Tuning a minibinder against a cupin protein

The starting design is a 64-residue minibinder that rests two helices and its N-terminal loop against strands and loops of a quercetin dioxygenase-like cupin family protein from Actinomycetes. Nothing was assayed: all structures and effects on binding are model predictions.

Target, possibly one domain of the protein: MAVVRATAEPVEMHGFRFTPLASPSRGTTTLAMWTVTAPPGASSPRHSMTEEEVLLVQRGRVVAHVGDASWELAAGDGVVVPPGEEFLLDNPFDEPADLLACTTAGMRARVGGAEITPPWAL

Starting binder: SKYAGLSLKEQFEVFKEEVLEEAKSIKDPKERKAFYEKNFDGFAQFYGTPEASELAKEALKEVQ

Backbone model:
């Protein structure tokens, strides 16, 4: 049993802010969850994950690029990114966006051929 | 978790150890060199900072 607190130190990367919520170092065995803040103009590197990832928009808007398709997502919307699918998140809009992300503990990101465990999922 | 609370440099050292260990199973020198390049360049792309790029460059020099 563990309590999730909204006081974790964020990790900043590519202008995005990632705040861990639940992860193995925070008491989970199966799931990892964090928040993402995407400021105006932020764009992630193109990457894939070894596990399924779900992102839900809590506030603002983003564009999710999954494979060759893209989707504008607003608050209440989300995207399911299958394992191995190429993904890029950007915020081309004028306001920040906040998202909730969830995946399997032990997930690794793939960028340019490297596999890396993101620090917000540890 | 072994990554919790680690600086970027410390995280890179753990990552580099993993890459070096996996490279032991790659017999072809050209394939091994390409493996190093993809992994260290990928690390730099993932973090997107000058520090990450410098760590990747130094590791590439070390393995050549």

On the binder's second helix, Phe46 sits among target Met13, Ala109, Val111, Ile116, Pro118, Pro119 and Trp120. It and its neighbour Gln45 make backbone hydrogen bonds to target His14, while binder Lys38, Phe43 and Tyr47 add packing. On the first helix, Phe15 lies against target Ala114 and Ile116, and Glu18 forms a salt bridge with target Arg108. The binder's Ser1 and Tyr3 lean on target Leu122. Each mutant is made from the best design so far, the incumbent, and its substitutions are kept only if it does better.

The first mutant has lysine in place of Ala4, which grazes target Ser25 and Leu122, and aspartate in place of Gln11, which grazes target Pro119. Predicted binding with this pair holds. Neither new residue keeps a steady contact, and binder Ser1 leaves target Leu122, so these peripheral contacts probably contribute little.

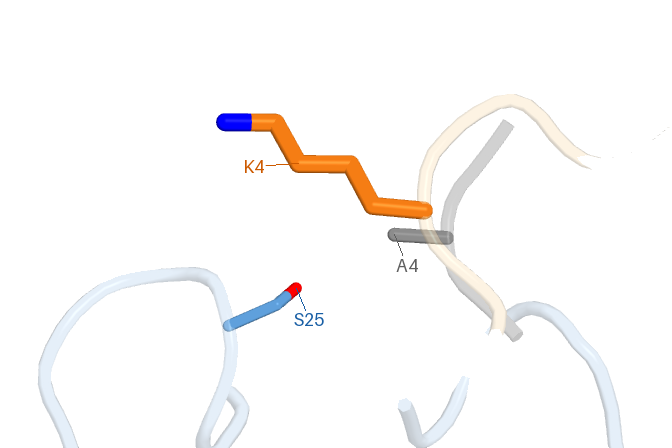
Lysine (orange) in place of Ala4 (gray), with target Ser25 (blue). Throughout, dashed lines are the polar contacts of just the one model drawn; the discussion ignores those that don't recur across predictions.

Next come tyrosine in place of Phe43, which rests on target Ile116, and histidine in place of Tyr47, which meets target Met13 and Pro119. The computed consequence is that binding worsens. No reliable bound arrangement emerges. Added polarity may suit this greasy surface poorly, but either substitution could be responsible.

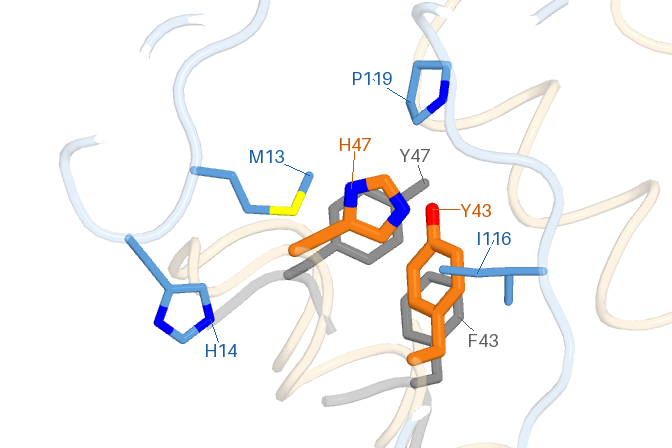
Histidine in place of Tyr47 and tyrosine in place of Phe43, with target Met13, His14, Ile116 and Pro119.

Phenylalanine in place of the lightly engaged Ala4 is paired with serine in place of Asn39, which skims target Gly113, Ala114 and Glu115. This leaves predicted binding as it is. Phe4 reaches target Pro20, Ser39 stays marginal and Ser1 loses target Leu122, perhaps an even trade.

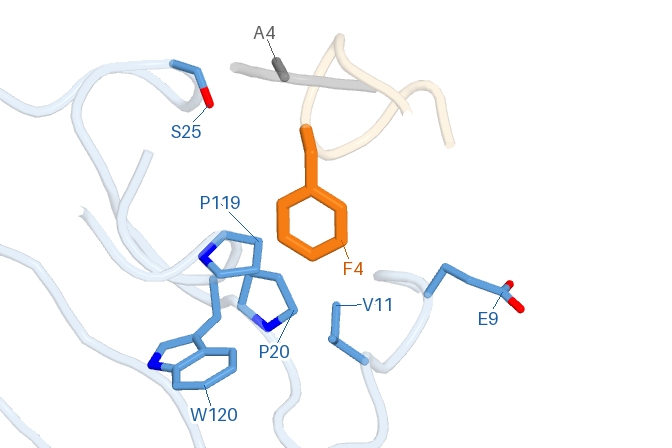
Phenylalanine in place of Ala4, with target Val11, Pro20, Ser25 and Pro119.

Isoleucine goes in place of Phe46, in the middle of the target's hydrophobic patch. Versus the incumbent, this is predicted to be the weaker binder. Its placement is uncertain. Isoleucine is also hydrophobic, but it branches at the beta carbon, which may fit badly where a helix presses close to the target.

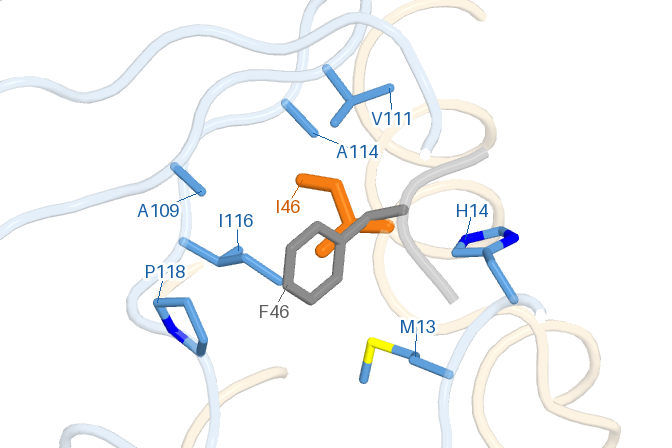
Isoleucine in place of Phe46, with target Met13, His14, Val111 and Ile116.

Glycine in place of Phe43 removes the ring lying on target Ile116. The modelled binder is about as sticky as before. Gly43 only brushes target Ala114 and Ile116, suggesting that the ring is dispensable.

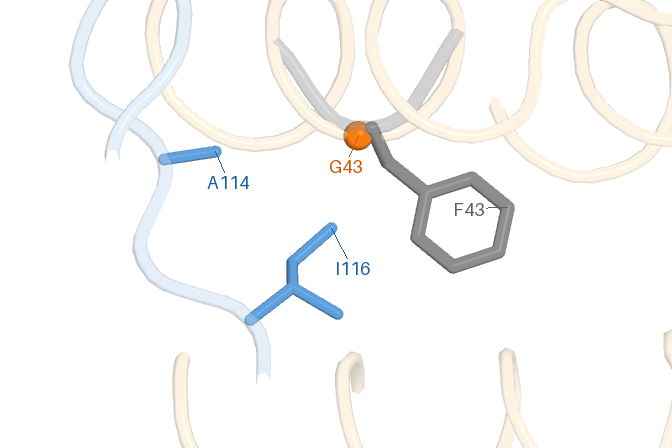
Glycine in place of Phe43, with target Ala114 and Ile116.

Another mutant puts leucine in place of Gln11, beside target Pro119, and alanine in place of Lys16, which has no lasting target contact. This produces far tighter predicted binding and becomes the incumbent. Leu11 merely grazes target Leu122, Ala16 stays clear and Ser1 loses its packing, so contacts do not explain the gain. Both new residues favor helices and might steady the first one, but their contributions are not separated.

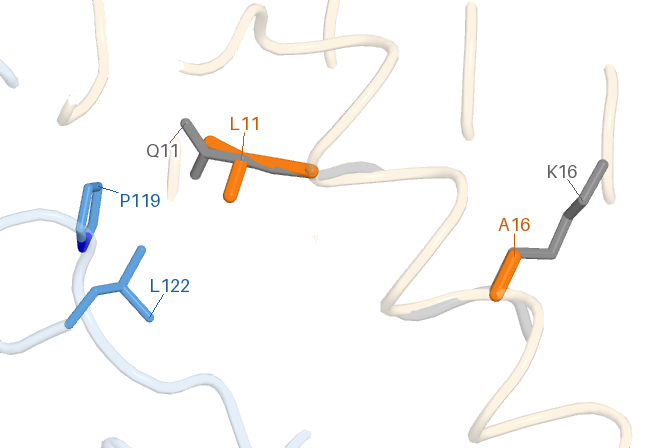
Leucine in place of Gln11 and alanine in place of Lys16, with target Pro119 and Leu122.

Leucine in place of Ser1, now free of the target, accompanies tyrosine in place of Phe15, which covers target Ala114 and Ile116. Computed binding worsens. Leu1 finds no partner, and Tyr15 retains only target Ile116. The hydroxyl may be unwelcome on this nonpolar surface, though Leu1 could also matter.

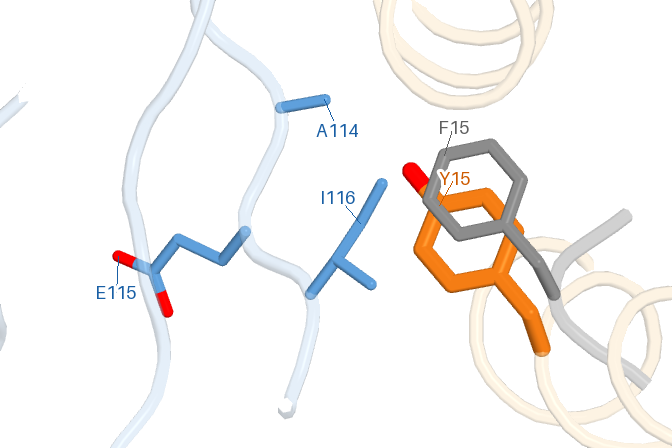
Tyrosine in place of Phe15, with target Ala114, Glu115 and Ile116.

Now consider lysine in place of Leu11, which lightly touches target Leu122. The predicted consequence is that binding worsens sharply. Lys11 does pack against target Pro119, but bringing a positive charge to a hydrophobic edge probably costs more than that contact returns.

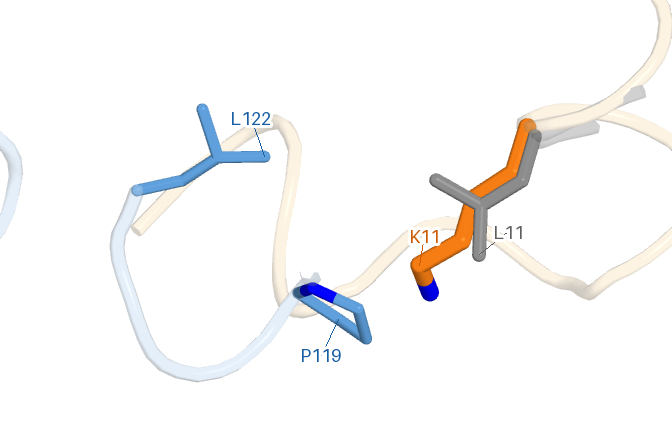
Lysine in place of Leu11, with target Pro119 and Leu122.

Valine in place of Phe46 shrinks the side chain nestled among target Met13, Val111, Ile116 and their neighbours. It greatly weakens predicted binding. The model cannot place this binder with confidence, and as with isoleucine, beta branching is a plausible cause.

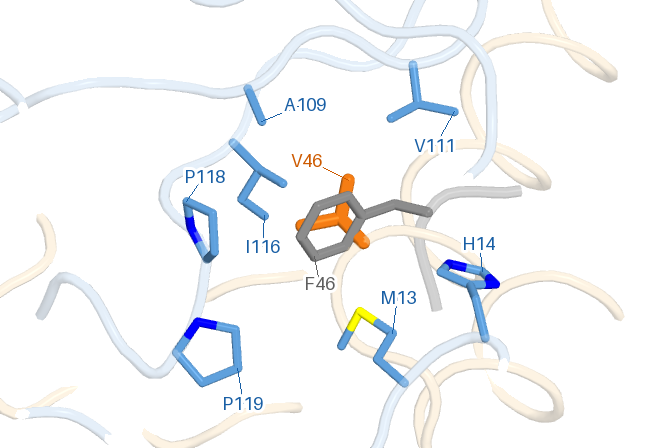
Valine in place of Phe46, with target Met13, His14, Val111 and Ile116.

Asparagine goes in place of Lys2, a loop residue skimming target Pro10 and Val11. Versus the incumbent, this is expected to be the stronger binder, and it is carried forward. Asn2 only brushes target Val11, so no new contact accounts for it. Losing the charge or altering the loop's shape may help.

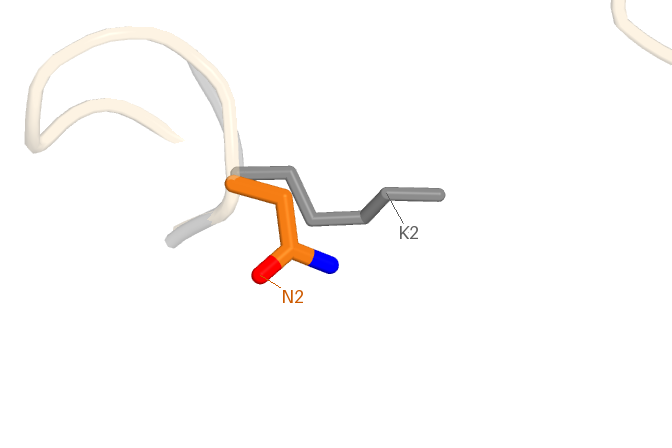
Asparagine in place of Lys2, with no target residue near enough to draw.

Glutamate in place of Gln45 changes a residue that now only grazes target His14, Val111 and Gly112. It renders the modelled binder no more or less sticky. Glu45 makes the backbone hydrogen bond to target His14 and packs against Val111, and binder Glu18 regains its salt bridge to target Arg108. The starting design has these too, so they may come and go with small shifts in position.

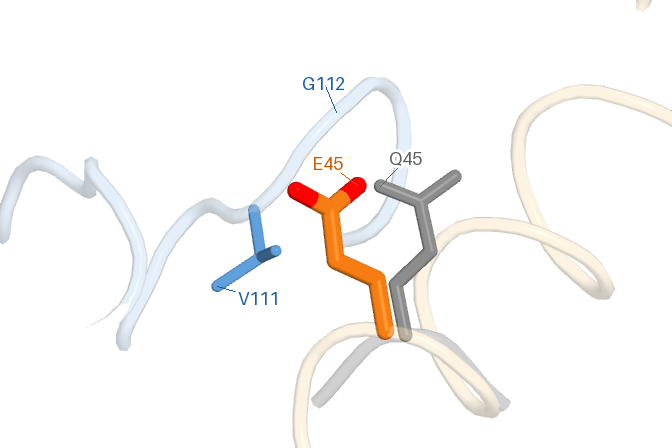
Glutamate in place of Gln45, with target Val111 and Gly112.

The next mutant has glutamate in place of Lys38, which leans on target Gly113, and alanine in place of Phe46, which spans the hydrophobic patch. Together they produce roughly equivalent predicted binding. Ala46 keeps the backbone bond to target His14 and packing with Val111. Binder Tyr47 takes over from Phe43 on target Ile116, and the salt bridge reappears. Unbranched, helix-friendly alanine may fit where valine and isoleucine do not, although Glu38 could be masking a loss.

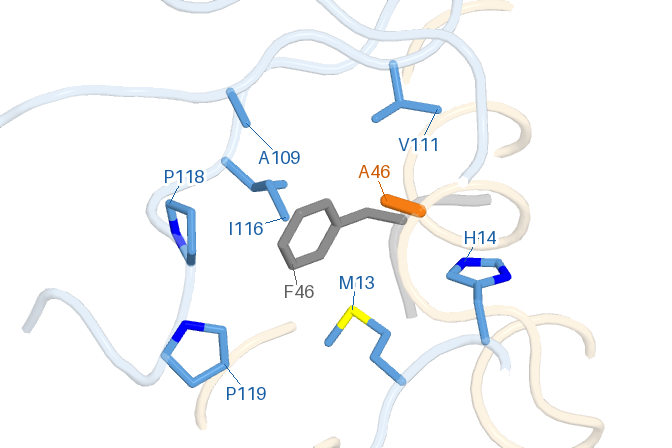
Alanine in place of Phe46, with target Met13, His14, Val111 and Ile116.

Glutamine in place of Asn39 lengthens a side chain just within reach of target Gly113, Ala114 and Glu115. Predicted binding worsens. Yet Gln39 hydrogen-bonds to the backbone of target Gly113 and rests on Ala114, and the salt bridge forms. These added contacts do not explain the decline.

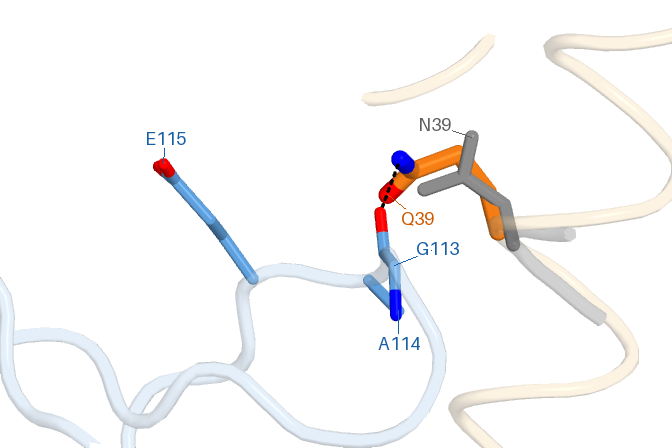
Glutamine in place of Asn39, with target Gly113, Ala114 and Glu115.

Phenylalanine in place of Leu11, now brushing target Pro119 and Leu122, comes with tyrosine in place of Phe43, on target Ile116. The computed result is much worse binding. There is no trustworthy pose to inspect. Tyr43 is suspect because both mutants carrying it fare poorly, but it is never tested alone, and Phe11 may be too bulky.

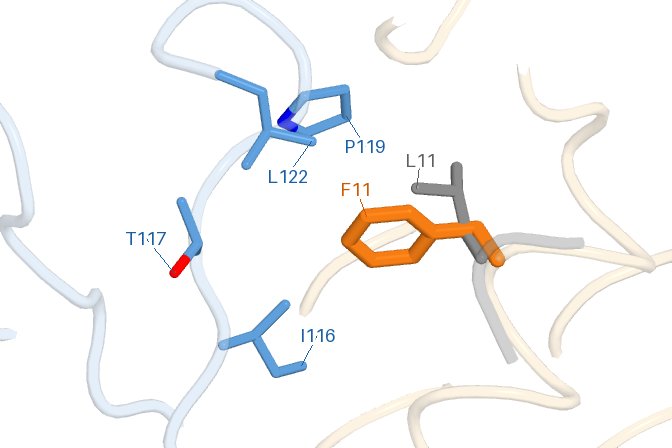
Phenylalanine in place of Leu11, with target Ile116, Thr117, Pro119 and Leu122.

Just past the second helix, lysine goes in place of Gly48, which barely reaches target His14. This weakens modelled binding. Lys48 settles against that histidine and Leu11 against target Pro119, while Phe46 loses target Ala109. Glycine may permit a turn that seats the helix well.

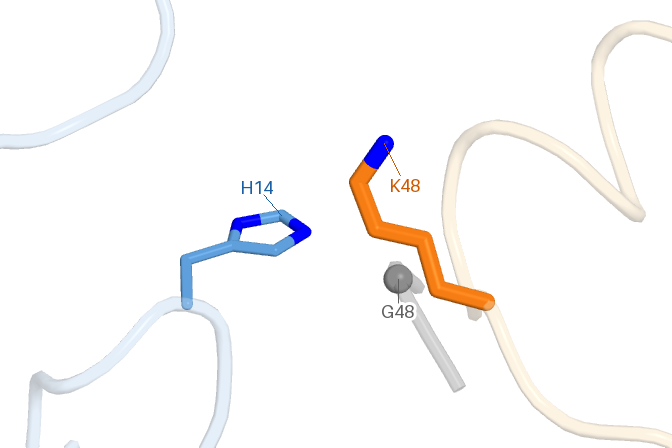
Lysine in place of Gly48, with target His14.

Aspartate in place of Lys38 reverses the charge resting on target Gly113. Versus the incumbent, this is predicted to be the stronger binder, and it takes over. Asp38 forms a backbone-to-backbone hydrogen bond with that glycine. The salt bridge returns and Gln45 packs against target Val111, though Phe46 loses target Pro119. Since the new bond uses only main-chain atoms, the shorter acidic side chain probably helps indirectly, perhaps by allowing a closer approach.

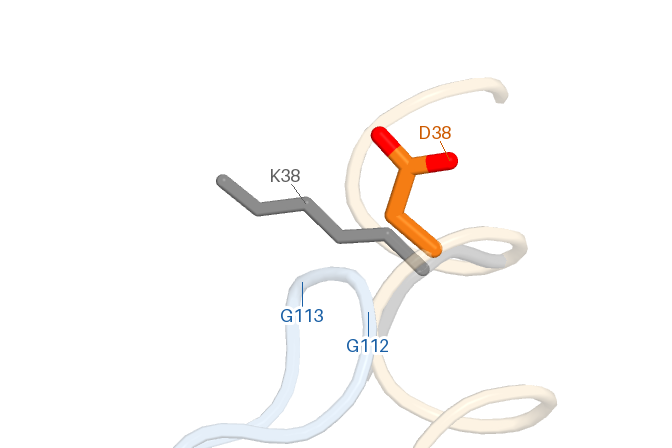
Aspartate in place of Lys38, with target Gly112 and Gly113.

Threonine in place of Ser7 alters a loop residue with no persistent target contact. The binder's predicted stickiness is about the same. Thr7 also stays off the target, which is probably why the extra methyl group matters little.

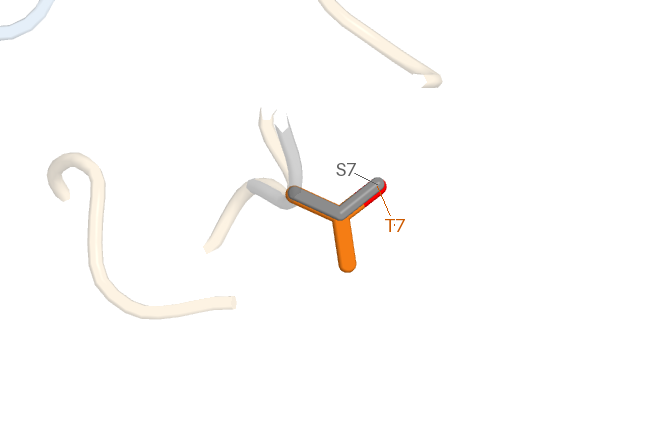
Threonine in place of Ser7, with no target residue near enough to draw.

Glutamate in place of Gln45 is tried again, now with the glutamine already backbone-bonded to target His14 and packed against Val111. Compared with the incumbent, it produces essentially equivalent computed binding. Glu45 keeps both contacts, presumably because neither needs the side-chain amide.

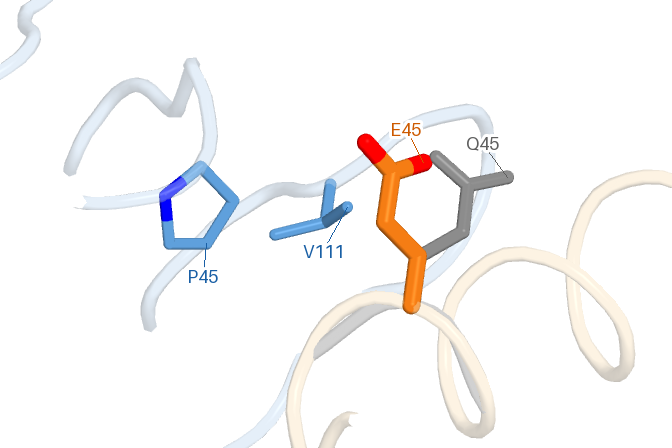
Glutamate in place of Gln45, with target Pro45 and Val111.

The best design overall carries Asn2, Leu11, Ala16 and Asp38. It is predicted to bind far better than the start, with a confidently modelled interface.

Final binder: SNYAGLSLKELFEVFAEEVLEEAKSIKDPKERKAFYEDNFDGFAQFYGTPEASELAKEALKEVQ

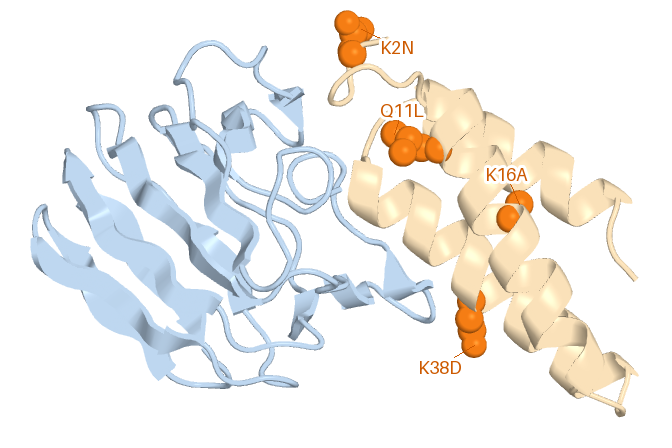
The final complex, with the target pale blue, the binder pale orange and side chains that differ from the start as orange spheres.

The predictions favor a binder that covers the target's Met13, Val111, Ile116 and Pro119 with hydrophobic side chains. Here Phe46 is central, surrounded by Phe15, Phe43, Tyr47, Tyr3 and Ala4, although the ring at 43 appears optional. The polar links are backbone hydrogen bonds from binder positions 45 and 46 to target His14 and from 38 to target Gly113, plus the salt bridge from Glu18 to target Arg108. Elsewhere on the binder, the predictions favor aspartate at 38, asparagine at 2, and leucine at 11 together with alanine at 16, and they accept glutamine or glutamate at 45.

They disfavor beta-branched residues at 46, lysine at 11 or 48, and glutamine at 39. Tyrosine at 15 or 43, histidine at 47, phenylalanine at 11 and leucine at 1 also deserve caution, though each is seen only alongside another substitution. On this target, extra contacts alone are a poor guide to better predicted binding.